# Reading a nanobody interface with a DUF4258 protein

The target is an archaeal DUF4258 domain-containing protein: MLIDKIKEQILLNNYIITFHAHRRMDERGISTEDLVNLILDGSIIEDYPDSRPCPSALIAGRAGWRYCHAVVALCENHLRIITVYWPEDGEWKDNMTRRMN

The starting binder is a nanobody (VHH): EVQLVESGGGVVQPGRSLRLSCAASGFTFSDSTIHWVRQAPGKGLEWIGYIFLGILIKYNPSLKSLVTISRDDSTNTLYLQMNSLRAEDTAIYYCAKSKDDDSLSTDIGDLDYWGKGTLVTVSS

A model of the two together, with the target as the first chain:
Amino acid sequence: MLIDKIKEQILLNNYIITFHAHRRMDERGISTEDLVNLILDGSIIEDYPDSRPCPSALIAGRAGWRYCHAVVALCENHLRIITVYWPEDGEWKDNMTRRMN
Amino acid sequence: EVQLVESGGGVVQPGRSLRLSCAASGFTFSDSTIHWVRQAPGKGLEWIGYIFLGILIKYNPSLKSLVTISRDDSTNTLYLQMNSLRAEDTAIYYCAKSKDDDSLSTDIGDLDYWGKGTLVTVSS
Repeated sequence: MLIDKIKEQILLNNYIITFHAHRRMDERGISTEDLVNLILDGSIIEDYPDSRPCPSALIAGRAGWRYCHAVVALCENHLRIITVYWPEDGEWKDNMTRRMN
Repeated sequence: EVQLVESGGGVVQPGRSLRLSCAASGFTFSDSTIHWVRQAPGKGLEWIGYIFLGILIKYNPSLKSLVTISRDDSTNTLYLQMNSLRAEDTAIYYCAKSKDDDSLSTDIGDLDYWGKGTLVTVSS
């Protein structure tokens, strides 16, 4: 999956935020602006080609001064935002590498 | 109250297939992340895989060719299909979940709710 195609959907405003993602963004204090910025700054750090109905990826990028993660699904004609969260140091090294411990 | 109830275990011959079920209640099933984990006699817990938020299935690479995870949202049931069973697949099989459904962690120590397990015995 190519990050440039994901960024293109964001720039075209061609994405849907799922009910789950909306609720989590609200609970976590993550704005739509934060989401857009993290994706436009972001890179794919995990790829999930077998997800259904559309292939998905974990994106890490900056929302202001903080790194933020989003799981997104790239469907044939739009992008779906599955969830968005602030990565925790206990789970991630440098906000990019899943810790094995 | 979160409840996970495994079923479908039993004695099977090597080379056969078996499907396990995990009946779930007390949470929104379609928005959840649920894992399969097993424990062979005298061994530690081994993570099998999960279904993340109903869209993403990830497997332990060492088990990927042997198992398939699926779900049925109409019955709130998670499934583990196991094929070509071997004696080393003898174990108690659990379904489990974390309080944080958005975690992509495969660390068994992060799982908060466990079923009682269902025993699978693979023998002649």

The site spans target helices bearing His20 and a cluster of arginines (Arg23, Arg24 and Arg28), strands presenting Tyr48, Val71, Arg80, Ile82 and Thr83, and nearby loops. The nanobody meets it mainly through its CDR2 and CDR3 loops. Residues are numbered sequentially along each chain, without an antibody scheme.

All structures and outcomes here are computed predictions, and none has been checked by experiment. Each step makes one swap in the incumbent, the best binder so far, and only improvements are carried forward.

## 1. What does Asp102→Pro do in CDR3?

The swap is predicted to be harmful. Asp102 forms salt bridges with target Arg24 and Arg28 and hydrogen bonds with His20 and Thr83, whereas the variant has no reliable binding position. Proline offers neither the charge nor the side-chain hydrogen bonds, a likely explanation.

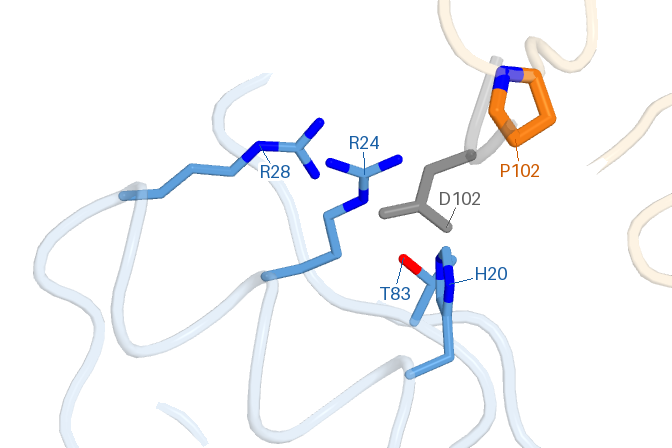
Asp102→Pro, with the old side chain gray, the new one orange, and target His20, Arg24, Arg28 and Thr83 blue. The close-ups each come from a single predicted structure, whose polar contacts are dashed; only those that persist from model to model count as bonds in the text.

## 2. How does Ser105→Arg fare?

Expected affinity is about the same. This CDR3 serine only grazes target Arg98, while arginine rests against target Glu91, and binder Asp102 gains packing with target His20. The extra contacts bring no clear benefit, so serine stays.

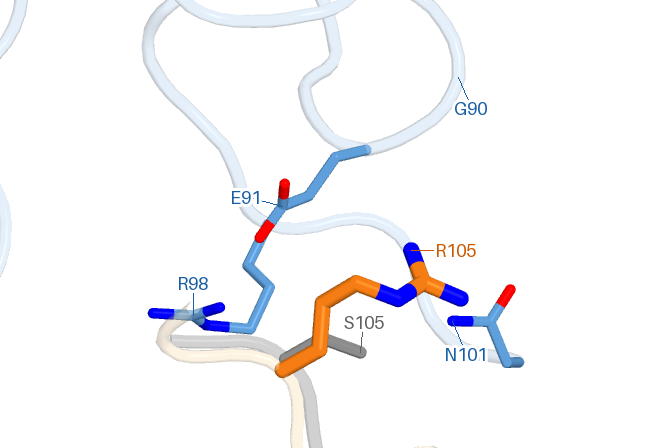
Ser105→Arg beside target Gly90, Glu91, Arg98 and Asn101.

## 3. What follows from Leu56→Met in CDR2?

The modelled interface holds steady. Both side chains lie against target Tyr48 and Ser51, so flexible, nonpolar methionine appears to do the same job as leucine.

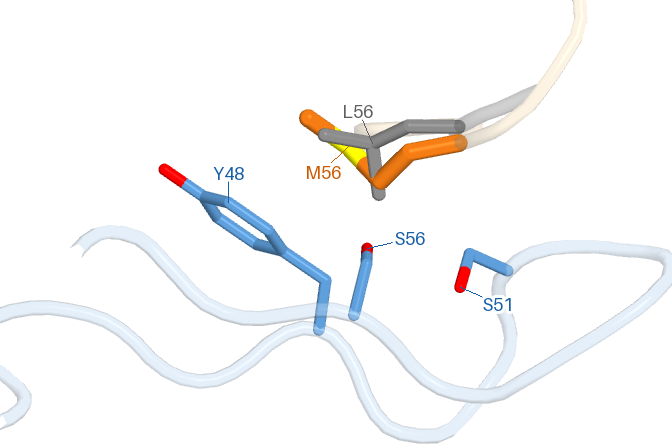
Leu56→Met with target Tyr48, Ser51 and Ser56.

## 4. What happens with Leu53→Phe?

The variant is less likely to bind, by the model. Leu53 in CDR2 nestles against target His20 and Thr83, and with phenylalanine no convincing complex emerges. The rigid ring may be too bulky for this spot.

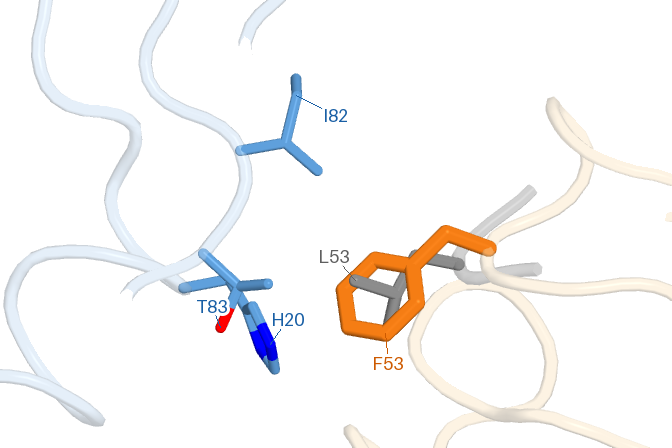
Leu53→Phe near target His20, Ile82 and Thr83.

## 5. How does CDR3 respond to Asp101→Trp?

This swap is expected to reduce affinity. Asp101 only brushes target Arg24, yet tryptophan leaves the binder's placement uncertain. Losing a negative charge near the arginines could be responsible, as could adding a large ring.

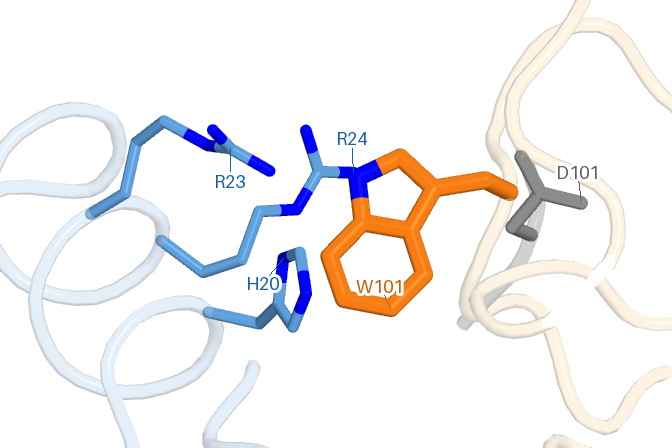
Asp101→Trp with target His20, Arg23 and Arg24.

## 6. What is the effect of Asp107→Tyr?

The modelled interface deteriorates. This CDR3 aspartate makes marginal contact with target Asn101, and the tyrosine variant cannot be placed with confidence. So faint an original contact does not explain the loss.

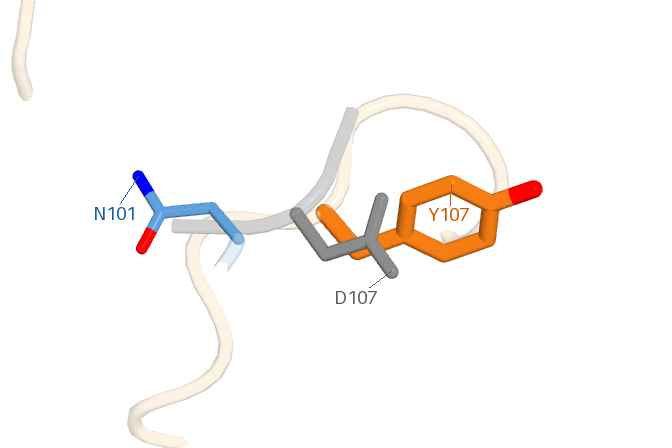
Asp107→Tyr beside target Asn101.

## 7. What does Asp102→Ser change?

Serine is predicted to be harmful. The aspartate's links to target His20, Arg24, Arg28 and Thr83 give way to an ill-defined complex. Serine can hydrogen-bond and lacks proline's backbone constraint, which suggests that this position needs the carboxylate's charge or reach.

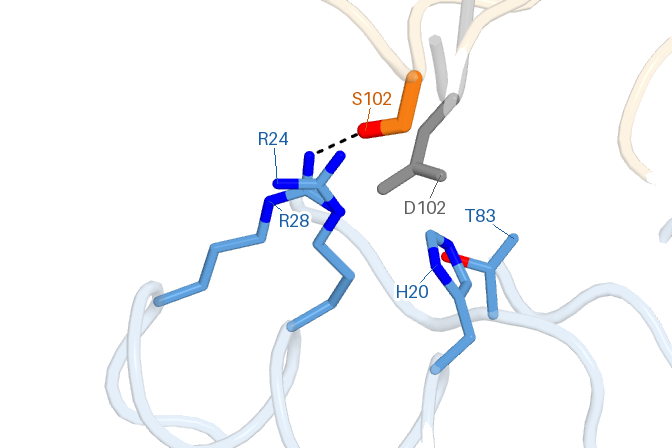
Asp102→Ser among target His20, Arg24, Arg28 and Thr83.

## 8. How does Asp31→Trp play out in CDR1?

By the model, binding becomes less likely. Asp31 sits at the edge of contact with target His20, and the variant finds no dependable fit. A bulky, uncharged ring may be a poor match for this basic corner.

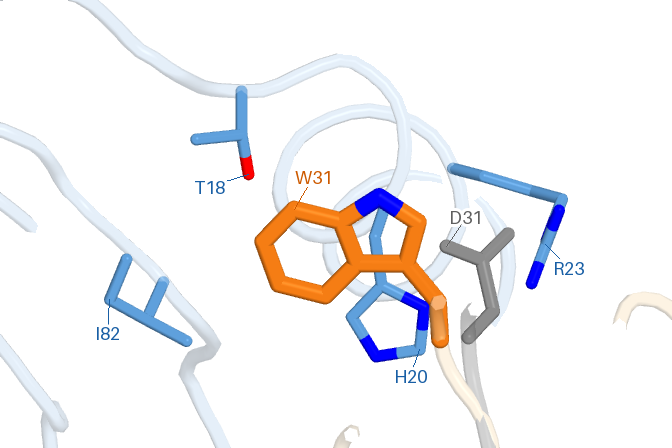
Asp31→Trp near target Thr18, His20, Arg23 and Ile82.

## 9. Where does Leu56→Val lead?

The modelled interface improves, and this variant becomes the incumbent. Valine keeps the contact with target Tyr48 and trades target Ser51 for Ser56. Its binder neighbours also engage: Ile57 makes a backbone hydrogen bond to target Ser51, Lys58 leans on target Tyr48, and Tyr59 meets target Asp50. A shorter, β-branched side chain favors an extended backbone and may let this stretch of CDR2 settle closer.

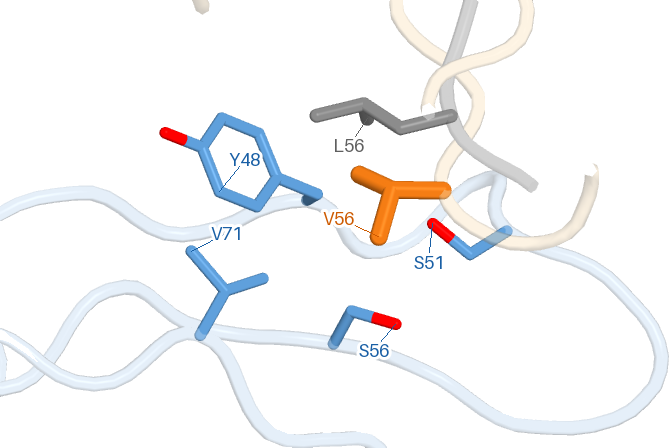
Leu56→Val with target Tyr48, Ser51, Ser56 and Val71.

## 10. What comes of Leu104→Asp?

It is expected to reduce affinity sharply. Leu104 in CDR3 makes a nonpolar contact with target Leu58, while the variant has no credible bound arrangement. The probable cost is stripping water from a charged group to put it against a hydrophobic surface.

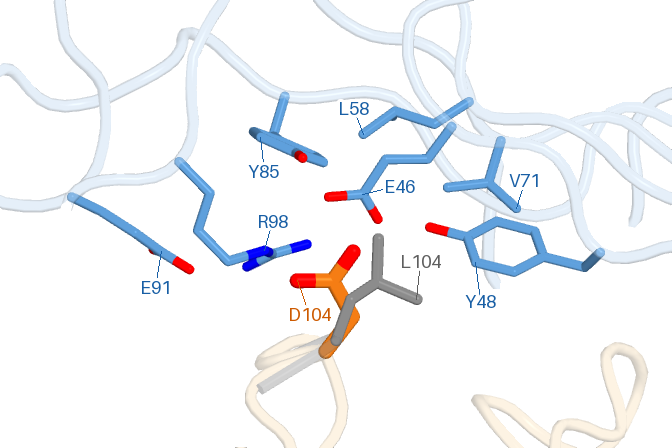
Leu104→Asp, laid onto the earlier design's pose, with target Glu46, Tyr48, Leu58, Val71, Tyr85, Glu91 and Arg98.

## 11. How does Asp107→Ala compare with the incumbent?

Alanine is predicted to be harmless but no better. Asp107 has no consistent partner in this incumbent, and alanine just skims target Asn101. Tyrosine's earlier penalty may therefore reflect bulk more than lost charge, although the incumbent has since changed.

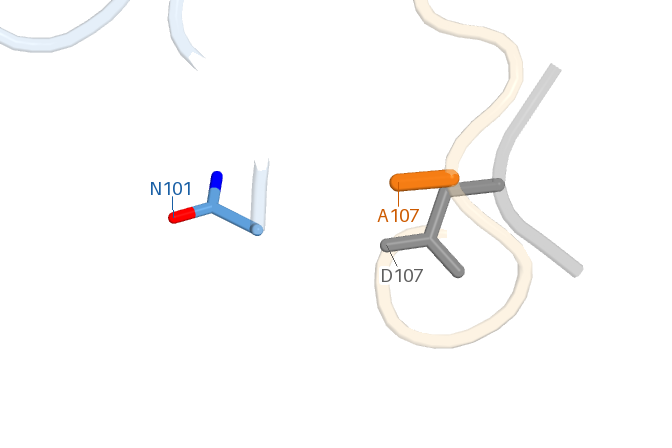
Asp107→Ala beside target Asn101.

## 12. What about Asp110→Tyr?

The variant is about as likely to bind, by the model. This CDR3 aspartate makes no lasting contact, and tyrosine scarcely reaches target Gly90. The position seems peripheral enough to accept either.

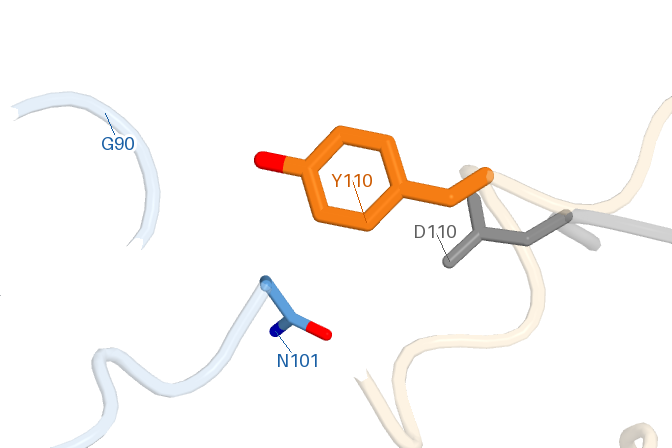
Asp110→Tyr near target Gly90 and Asn101.

## 13. What does Asp31→Glu do?

Predicted affinity hardly moves. In this incumbent, Asp31 hydrogen-bonds to target His20 and forms a salt bridge with Arg23. Glutamate keeps only the bridge, and binder Val56 loses its packing with target Ser56. Retaining the charge may be why glutamate is tolerated where tryptophan is not.

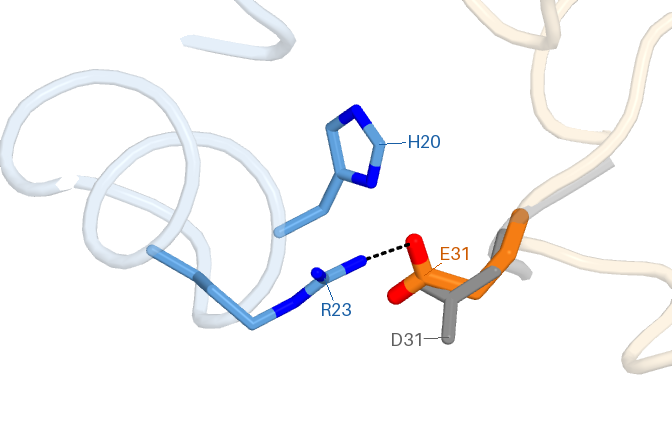
Asp31→Glu with target His20 and Arg23.

## 14. How does CDR2 respond to Ile55→Glu?

The swap is expected to enhance affinity and joins Val56 in the incumbent. Glutamate preserves isoleucine's packing against target Ile82 and adds a salt bridge to Arg80. Elsewhere, binder Asp107 gains a hydrogen bond to target Asn101. Glutamate seems to suit this mixed surface, its carbon stem covering the nonpolar part while its tip pairs with the charge.

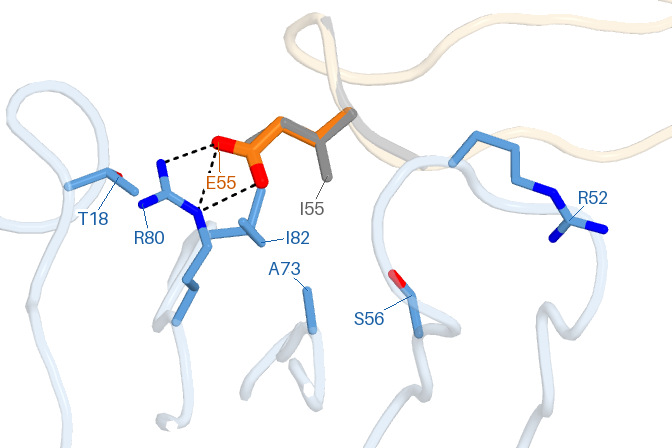
Ile55→Glu among target Thr18, Arg52, Ser56, Ala73, Arg80 and Ile82.

## 15. What happens with Tyr50→Phe?

Removing the hydroxyl is predicted to be helpful, so Phe50 is carried forward with Glu55 and Val56. The CDR2 tyrosine has no stable target contact, but phenylalanine sits against target Tyr48. The less polar ring may pack there more readily, apparently outweighing a lost contact between binder Leu104 and target Leu58.

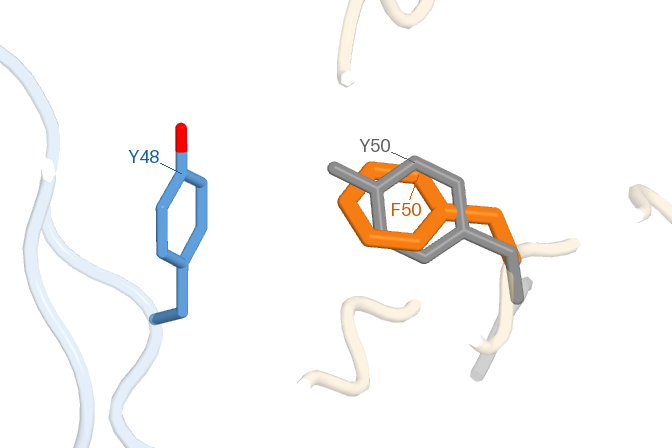
Tyr50→Phe beside target Tyr48.

## 16. How does Gly109→Tyr fare in CDR3?

The modelled interface is about as good as before. Glycine's backbone hydrogen bond to target Asn101 is replaced by tyrosine packing against the same residue. The trade looks even, and glycine remains.

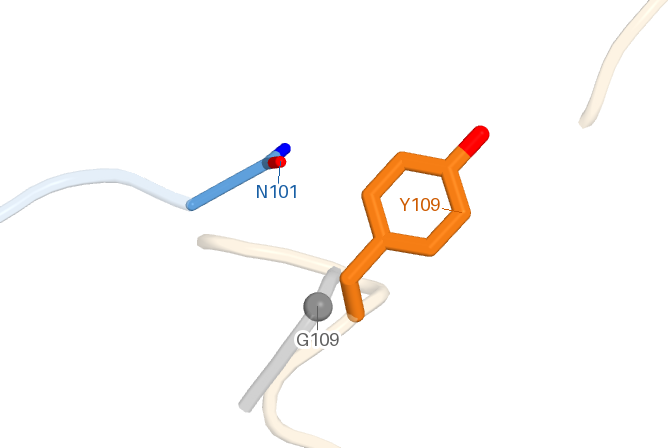
Gly109→Tyr with target Asn101.

## 17. What follows from Asp102→Asn?

By the model, the variant is far less likely to bind. The salt bridges to target Arg24 and Arg28 and hydrogen bonds to His20 and Thr83 fade to glancing contacts. Binder Phe52 also loses target Ile82, and binder Leu104 shifts from target Val71 to Leu58. Because asparagine is nearly aspartate's size, lost charge is the likeliest thread linking it with serine and proline.

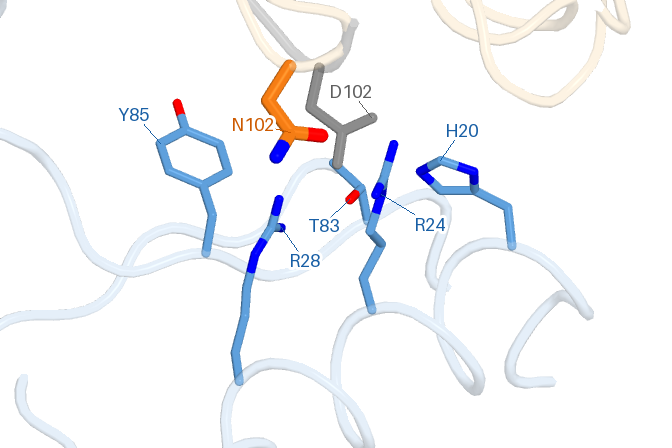
Asp102→Asn among target His20, Arg24, Arg28, Thr83 and Tyr85.

## 18. What is the effect of Asp101→Glu?

The longer acid is predicted to be harmful. Both residues form a salt bridge with target Arg24 in this background, so the contacts do not explain the difference. Since tryptophan also fares worse, size may matter here.

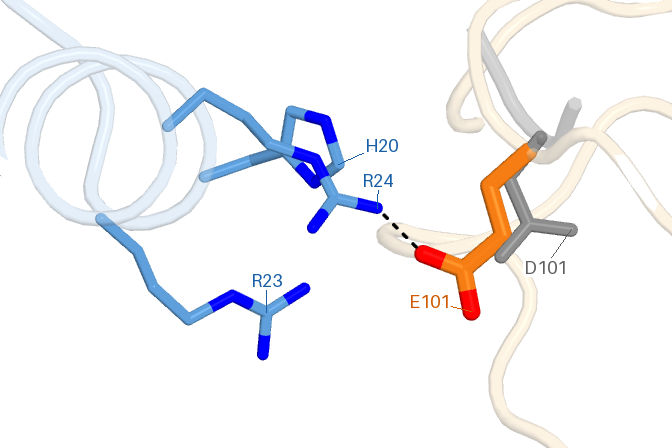
Asp101→Glu with target His20, Arg23 and Arg24.

## The resulting design

The best design overall carries Tyr50→Phe/Ile55→Glu/Leu56→Val. By the model it is far more likely to bind than the start, though confidence in its predicted interface is moderate.

Its sequence is: EVQLVESGGGVVQPGRSLRLSCAASGFTFSDSTIHWVRQAPGKGLEWIGFIFLGEVIKYNPSLKSLVTISRDDSTNTLYLQMNSLRAEDTAIYYCAKSKDDDSLSTDIGDLDYWGKGTLVTVSS

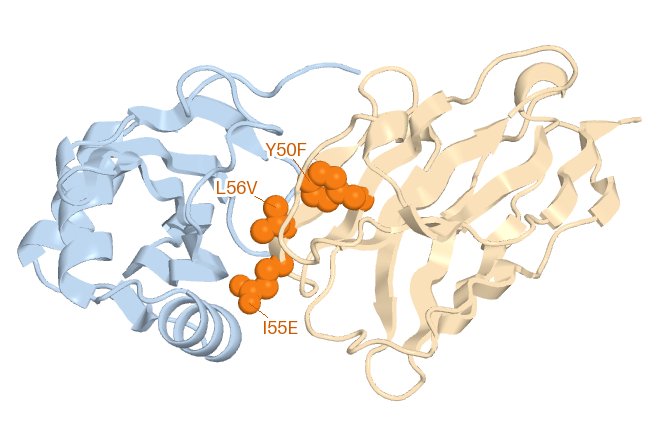
The whole final complex, with the target pale blue, the binder pale orange, and side chains that differ from the start as orange spheres.

## What this target wants from a binder

The predictions favor acids facing the target's arginines. The clearest case is binder Asp102, which bridges target Arg24 and Arg28. Binder position 101 also prefers aspartate, position 31 accepts either acid opposite target Arg23, and glutamate at 55 reaches target Arg80.

Alongside these charges, they favor nonpolar side chains of fitting size: binder Phe50, Val56 and Leu104 around target Tyr48, and binder Leu53 against target His20. Binder positions 105, 109 and 110 tolerate the swaps tried without benefiting.

The changes to avoid in the binder, by these predictions, are neutralizing Asp102, putting an acid at 104, lengthening Asp101, and introducing large aromatic rings at 31, 53, 101 or 107.